# A nanobody against PTS galactitol transporter subunit IIB

The nanobody covers a patch of PTS galactitol transporter subunit IIB made of a glycine-rich loop, the helix after it, two strand ends and a hydrophobic helical stretch.

Target sequence: MNTEKNRKKKILCSCGTGIASCSFISSEIEKLLAENGVDAEIIKCRMSDINDYCRKVDLIISTAQLPPSIDKTKISGIPFITGNNLEETKEEILKFFGK

Starting nanobody: DVQLVESGGGLVQPGGSLRLSCAASGDFIEILLAGWYRQAPGKQRELVATIYIRGRTDYADSVKGRFTISRDNAKNTVYLQMNSLRPEDTAVYYCNAGVRESEEYLAEYWGQGTLVTVSS

A model of the two together, with the target as the first chain:
């Protein structure tokens, strides 16, 4: 009965506190999702807040290493910065959403 | 086990120029992105400029047209060319870098800061 609360998936974008990479990466993810008709919310957080946010989201995209205690699907955000393996990363994100 | 060392700060007259350098050393693969932040007395640290490995740059509105961030990958060094300096640019400038230490993640490092004083 609570599947309706999870119908709109949530992505957590996490990175270090001093680098603006989360804003760039989240913008790229928004573009990818819009181009493919995916309706998802993107939430950004610092690594210090990750334990509070990880339970509230469906997918984590991170440029920083996550604590080992995090039991959530995770995809590296590094390809958005480097361009290396970017298409594979985009496919992995879309596959999470059934595309 | 990465160190960022800033240099190039000092006293300069309004309208003058300085070039800040940030040299990265230690055990890492590459710098994926780097930035300069500054903190004036009594103010929060603010982002000044960012450069990404693929060449994208972003600037705070207050420095656009006057400051230029660049990088030399062979030297693992990031530069901030500061022209047309104003008293309000007076601050401690900090280098920040996202450094790739493995294939999947970057680690974030900060330098200790270099003081820039623009005095009339």
């Amino acid at each position: 009965m609570n599947t309706e609360k999870n119908r709109k998936k949530k992505i957590l974008c996490s990175c270090g506190t001093g680098i603006a990479s989360c804003s760039f990466i989240s913008s790229e993810i928004e573009k990818l999702l819009a181009e493919n008709g995916v309706d998802a919310e993107i939430i950004k957080c610092r690594m210090s807040d990750i334990n509070d946010y990880c339970r509230k989201v469906d997918l984590i995209i991170s440029t920083a290493q996550l604590p080992p205690s995090i039991d959530k699907t995770k995809i590296s955000g590094i390809p958005f910065i480097t361009g290396n393996n970017l298409e594979e990363t985009k496919e992995e994100i879309l596959k999470f959403f059934g595309k | 086990d990465v160190q960022l060392v800033e240099s190039g700060g000092g006293l300069v007259q309004p309208g003058g120029s300085l070039r800040l350098s940030c040299a990265a050393s230690g055990d890492f693969i590459e710098i994926l992105l780097a930035g300069w932040y500054r903190q004036a007395p009594g103010k929060q640290r603010e982002l000044v400029a960012t450069i990404y490995i693929r060449g994208r740059t972003d600037y705070a509105d207050s420095v656009k047209g006057r400051f230029t961030i660049s990088r030399d990958n062979a030297k693992n060094t990031v530069y901030l060319q500061m022209n047309s300096l104003r008293p309000e640019d007076t601050a401690v400038y900090y280098c920040n870098a996202g450094v790739r230490e493995s294939e999947e993640y970057l680690a974030e490092y900060w330098g200790q800061g270099t003081l820039v004083t623009v005095s009339s």

Numbering is sequential along each chain, not an antibody scheme. All structures and binding changes here are computed, not measured.

## 1. R56K

Q: Is binding better after R56K in CDR2, or not?

A: Not better; it is predicted to be unchanged. Lysine rests against target F24 as arginine does, suggesting that either long side chain serves. The binder keeps R56.

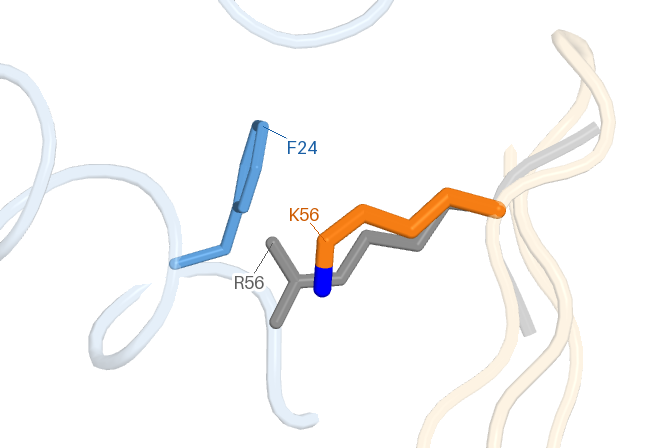
R56K beside target F24, with the old side chain gray, the new one orange and the target blue. The close-ups each come from a single predicted structure, whose polar contacts are dashed; the text goes by what most predictions agree on, which may be fewer bonds.

## 2. L32F

Q: Would the CDR1 variant L32F outcompete the starting design?

A: No, it is predicted to lose badly. Leucine sits against target I78 and T82. A rigid ring may be too bulky there, but the variant cannot be placed reliably.

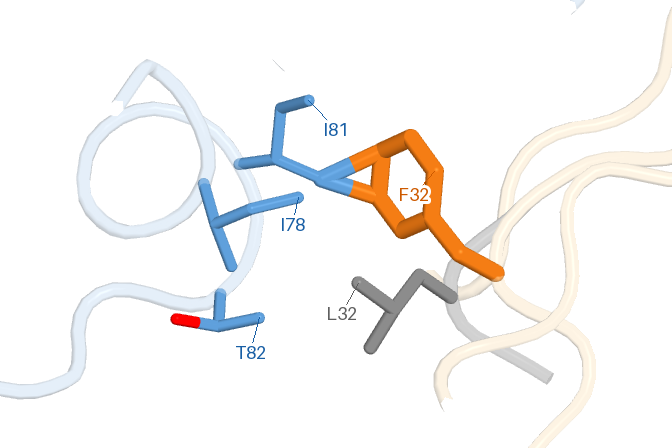
L32F with target I78, I81 and T82.

## 3. L106Q

Q: Which binds more tightly, the CDR3 variant L106Q or the starting design?

A: Neither; the predictions look equivalent. Glutamine keeps leucine's packing against target T63 and I78 and its backbone hydrogen bond to T63. An added hydrogen bond to T63 may only repay the cost of burying a polar group. Leucine stays.

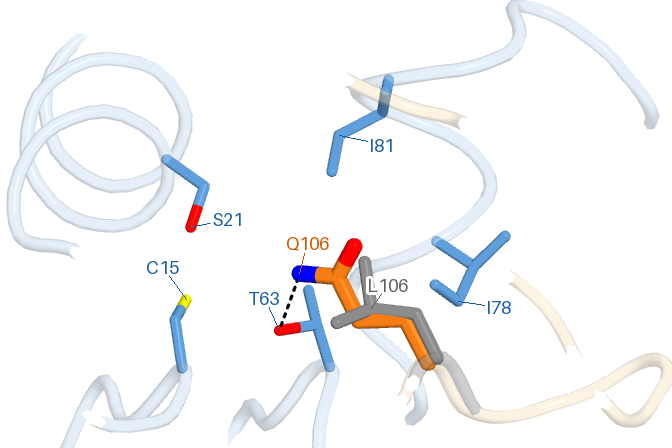
L106Q with target T63, I78 and I81.

## 4. L32D, Y52R, L106W

Q: Do L32D, Y52R and L106W, one in each CDR, together improve, impair or maintain binding?

A: They are expected to impair it severely. The original residues touch target F24, T63, I78 and T82, while the variant finds no convincing placement. New charges and extra bulk could each contribute.

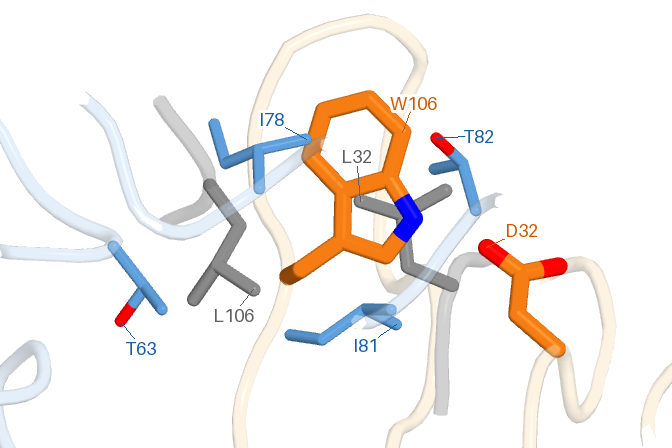
L106W and L32D with target T63, I78, I81 and T82.

## 5. L33M

Q: If we swap in L33M in CDR1, does the binder hold on any differently?

A: Not really, in the model. Methionine touches target A20 where leucine touches I19 and S21, apparently an even trade. Leucine is retained.

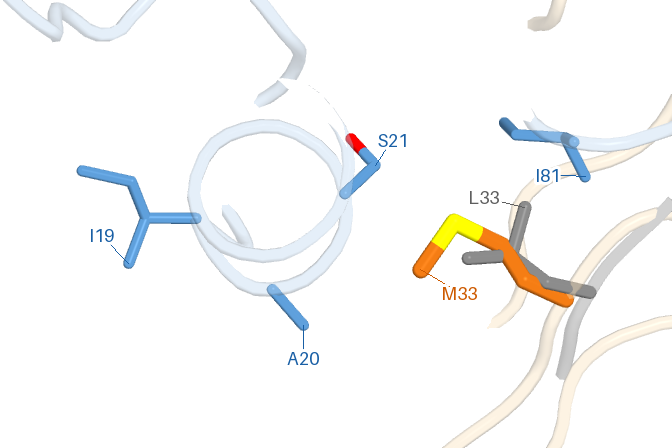
L33M with target I19, A20 and S21.

## 6. R54D

Q: Would the CDR2 variant R54D bind more weakly than the starting design, or more strongly?

A: More weakly, by prediction. Arginine lies along target T82 and G83, whereas aspartate makes no lasting contact, probably being too short. Binder I53 also lets go of target I81.

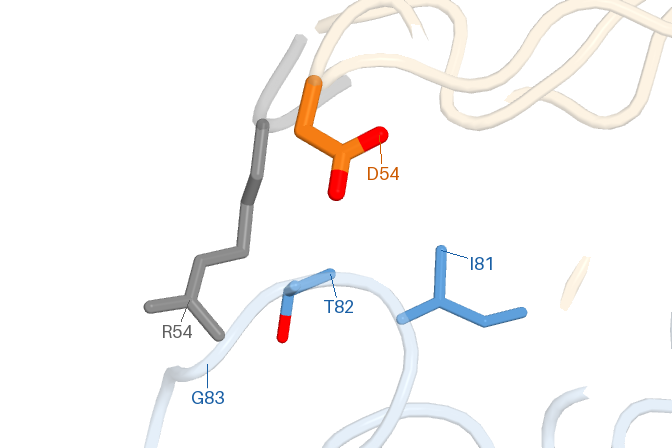
R54D with target I81, T82 and G83.

## 7. E104I

Q: Is binding better after E104I in CDR3, or not?

A: Yes, predicted binding is better. The backbone hydrogen bond to target S76 remains, and isoleucine adds packing against that residue. This plausibly outweighs the contact lost between binder Y105 and target T63. The variant becomes the best design so far.

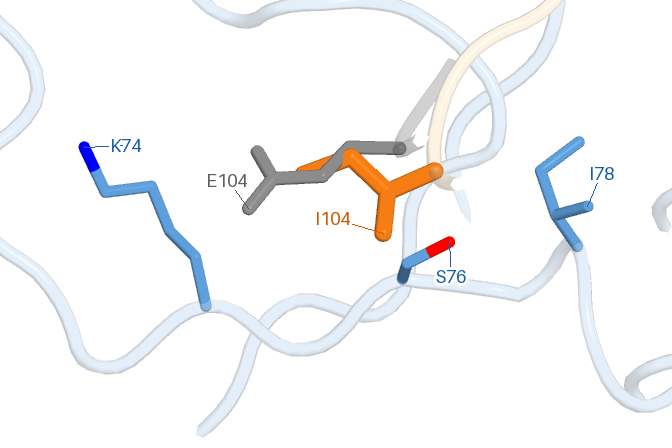
E104I with target K74, S76 and I78.

## 8. Y105L

Q: Would the CDR3 variant Y105L outcompete the best design so far?

A: No, it is expected to lose by a wide margin. Tyrosine covers target A64 and Q65, leucine only Q65. Binder I104 also loses its hold on target S76, and binder L32 on target I78, suggesting that the disturbance spreads.

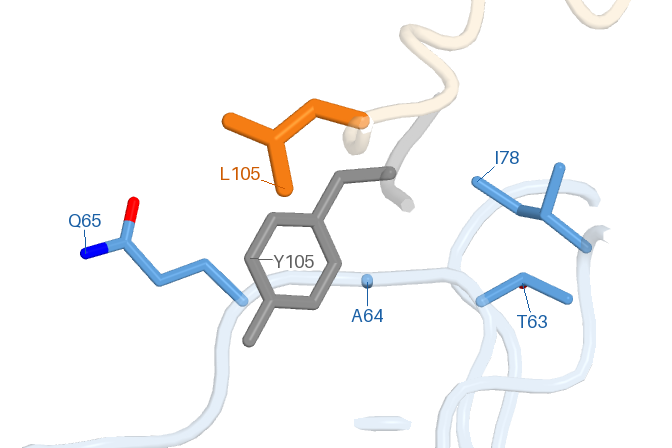
Y105L with target T63, A64 and Q65.

## 9. Y105S

Q: Which binds more tightly, the Y105S variant or the best design so far?

A: Neither, as modelled. Serine keeps only target A64, but neighbouring contacts survive and binder E108 gains a hydrogen bond to the backbone of target I19. The ring seems dispensable, though tyrosine stays.

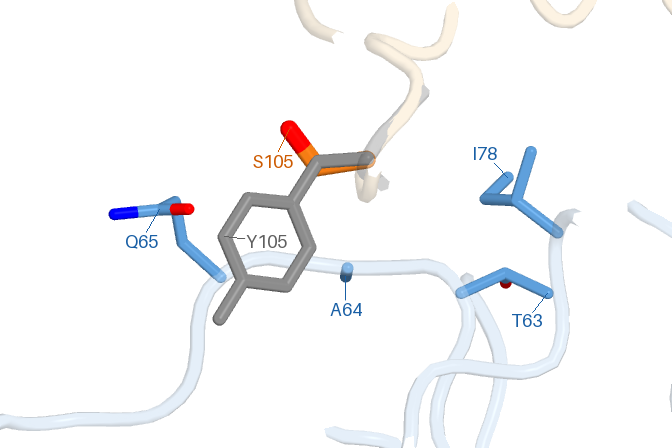
Y105S with target T63, A64 and Q65.

## 10. R54N, R56K, G98W

Q: Do R54N and R56K in CDR2, with G98W in CDR3, improve, impair or maintain binding?

A: They greatly impair predicted binding. Unlike glycine, tryptophan presses on target S21, T63 and I81, and the binder shifts. Binder positions 32, 54 and 56 lose their contacts, although L33 and T50 gain some. The large ring may act as a wedge, but its effect is not isolated.

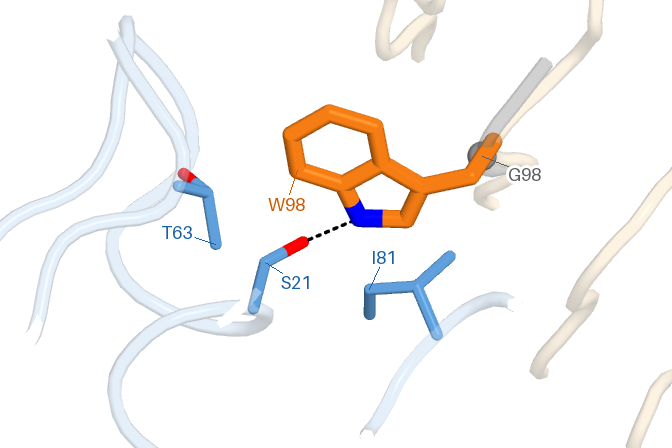
G98W with target S21, T63 and I81, the old binder laid onto the new pose.

## 11. Y52F

Q: If we swap in Y52F in CDR2, does the binder hold on any differently?

A: Yes, it is predicted to hold on better. Both rings meet target F24, and binder T50 now touches target A20. Dropping the hydroxyl may suit these nonpolar surroundings. The replacement is carried forward.

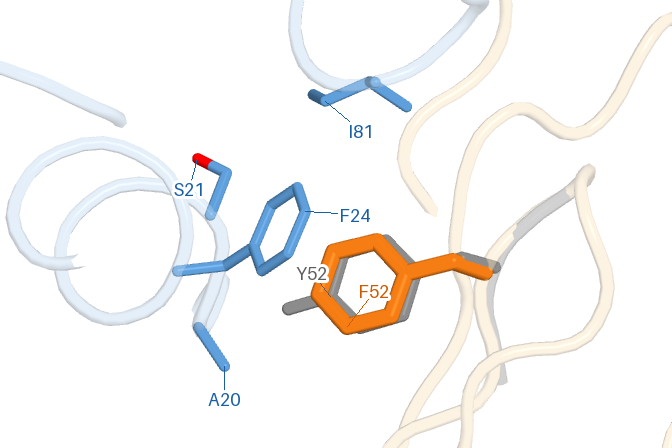
Y52F with target A20, F24 and I81.

## 12. E103P

Q: Would the CDR3 variant E103P bind more weakly than the best design so far, or more strongly?

A: More weakly, the model suggests. Either residue only grazes target I78. Binder Y105 regains target T63 while binder Y37 loses packing against target G18, so the contacts offer no clear explanation.

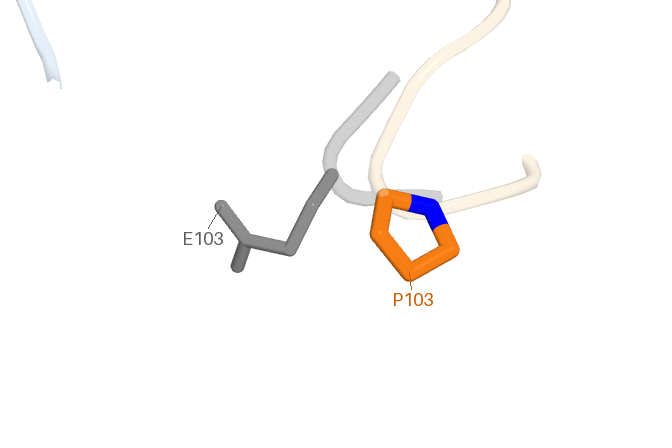
E103P, with no target residue near enough to draw.

## 13. F52M, R56I, R100S

Q: Is binding better after F52M and R56I in CDR2 plus R100S in CDR3, or not?

A: No, it is computed to be much worse. Both CDR2 positions still touch target F24, and methionine adds target I81. Serine drops arginine's faint contacts, and binder Y37 loses target G18 and I19. Losing ring-to-ring packing may matter, but no single replacement can be blamed.

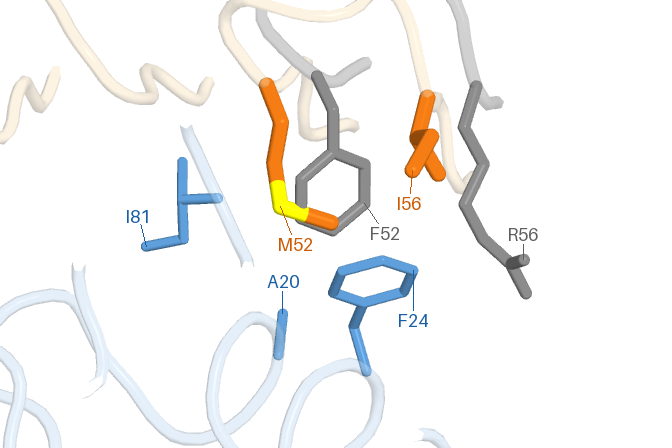
F52M and R56I with target A20, F24 and I81.

## 14. L106R

Q: Would the L106R variant outcompete the best design so far?

A: No, it is predicted to fall far behind. Arginine still touches target T63 and I78, but the backbone hydrogen bond to T63 disappears, and binder L32 leaves target T82. Since neutral glutamine is tolerated, charge or size is the likely problem.

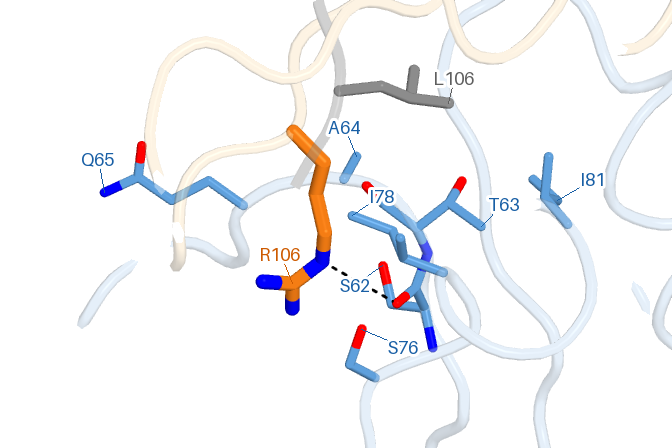
L106R with target T63, I78 and I81.

## 15. I53M, Y105H, L106F

Q: Which binds more tightly, the best design so far or a variant with I53M in CDR2 and Y105H and L106F in CDR3?

A: The best design so far, by a large predicted margin. Its residues here contact target T63, A64, Q65, I78 and I81. The variant has no dependable binding geometry, leaving the cause unresolved.

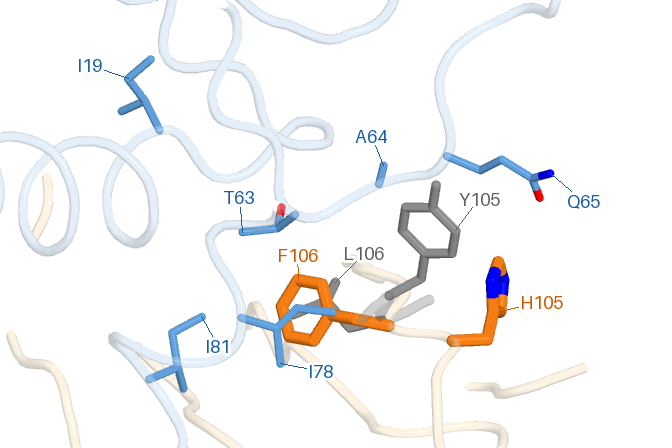
L106F and Y105H with target T63, A64, Q65 and I78.

## 16. R100P, I104D, L106M

Q: Do R100P, I104D and L106M, all in CDR3, improve, impair or maintain binding?

A: They are expected to improve it. Methionine keeps leucine's contacts and also reaches target I81. Aspartate preserves isoleucine's backbone hydrogen bond and packing with target S76. Proline gives up arginine's marginal contacts and may stiffen the loop. Elsewhere, binder L47 and Y105 gain packing, while Y37 loses some and E108 loses its hydrogen bonds to target T17. The credit cannot be divided, and all three are carried forward.

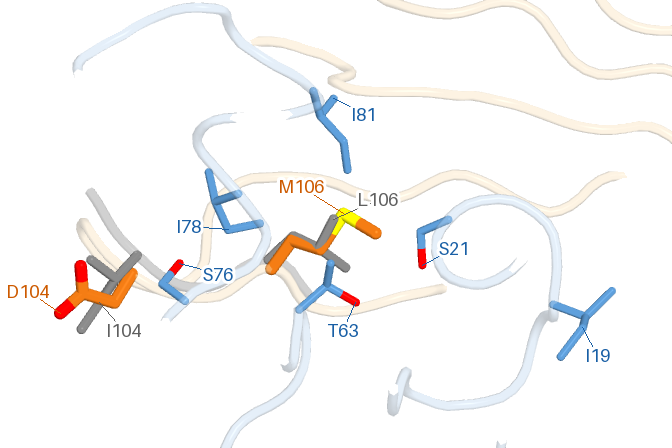
L106M and I104D with target T63, S76, I78 and I81.

## 17. L32Q, M106S, E108H

Q: If we swap in L32Q in CDR1 with M106S and E108H in CDR3, does the binder hold on any differently?

A: Yes, its predicted hold is far weaker, with no trustworthy placement. The replacements remove two hydrophobic partners of target I78 and a glutamate bonded to the backbone of target G16 and G18. Any of these could matter.

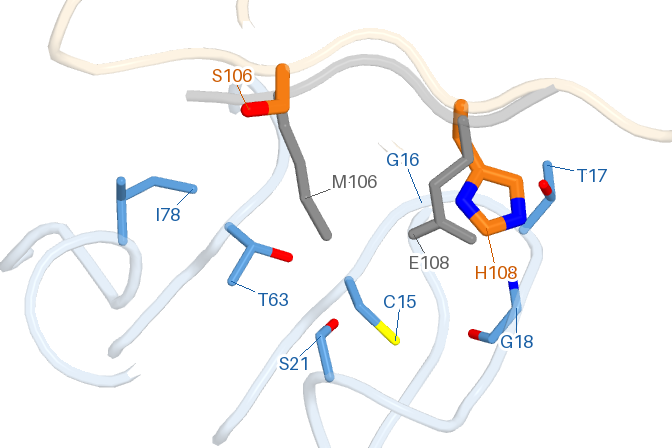
E108H and M106S with target G16, G18, T63 and I78, the variant laid onto the earlier design's pose.

## 18. Y105F

Q: Would the Y105F variant bind more weakly than the best design so far, or more strongly?

A: Probably neither; predicted binding is roughly equal. Phenylalanine keeps target T63, A64 and Q65 and loses only S62, so the hydroxyl seems to add little. Tyrosine stays.

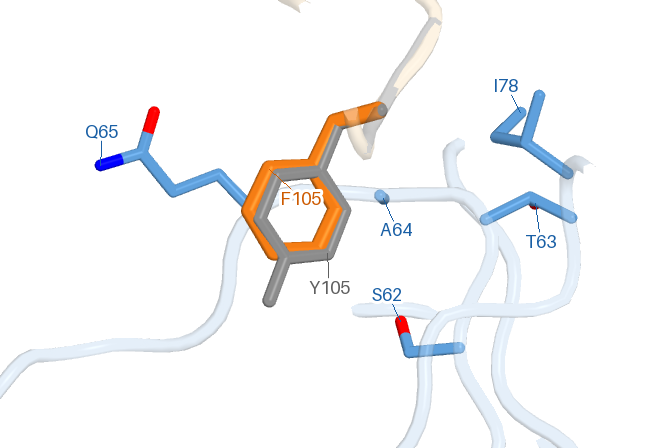
Y105F with target S62, T63, A64 and Q65.

## What this target wants

The best design overall is variant 16, predicted to bind far better than the start, from which it differs by Y52F, R100P, E104D and L106M.

Final sequence: DVQLVESGGGLVQPGGSLRLSCAASGDFIEILLAGWYRQAPGKQRELVATIFIRGRTDYADSVKGRFTISRDNAKNTVYLQMNSLRPEDTAVYYCNAGVPESEDYMAEYWGQGTLVTVSS

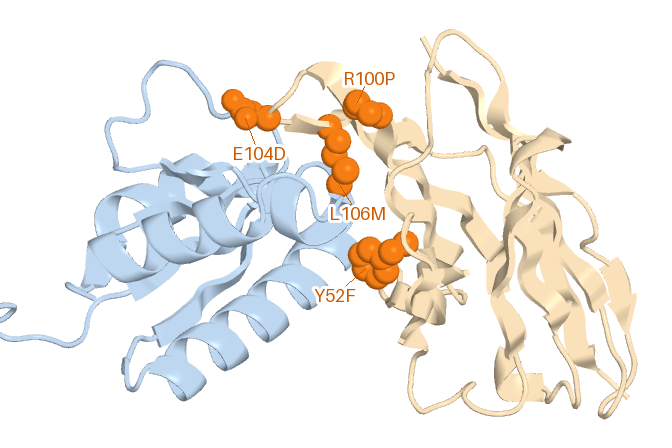
The final complex, with the target pale blue, the binder pale orange and the side chains that differ from the start as orange spheres.

The predictions favor nonpolar side chains of moderate size against target I78, I81 and T82, supplied by binder L32, I53 and M106. Methionine's support comes only from a combined replacement; leucine and glutamine also preserve the backbone hydrogen bond to target T63. Phenylalanine is preferred at binder position 52, facing target F24, and a long arginine at 54, reaching target T82 and G83.

Binder position 104 appears to benefit from packing against target S76, as both isoleucine and aspartate do. Position 105 accepts tyrosine, phenylalanine or serine. Binder Y37 and E108 bond to the target's backbone around its glycine-rich loop, though neither is tested alone.

The predictions argue against phenylalanine at binder position 32, aspartate at 54, proline at 103, leucine at 105 and arginine at 106. Aromatic bulk at 98 or 106 is also suspect, though seen only alongside other replacements.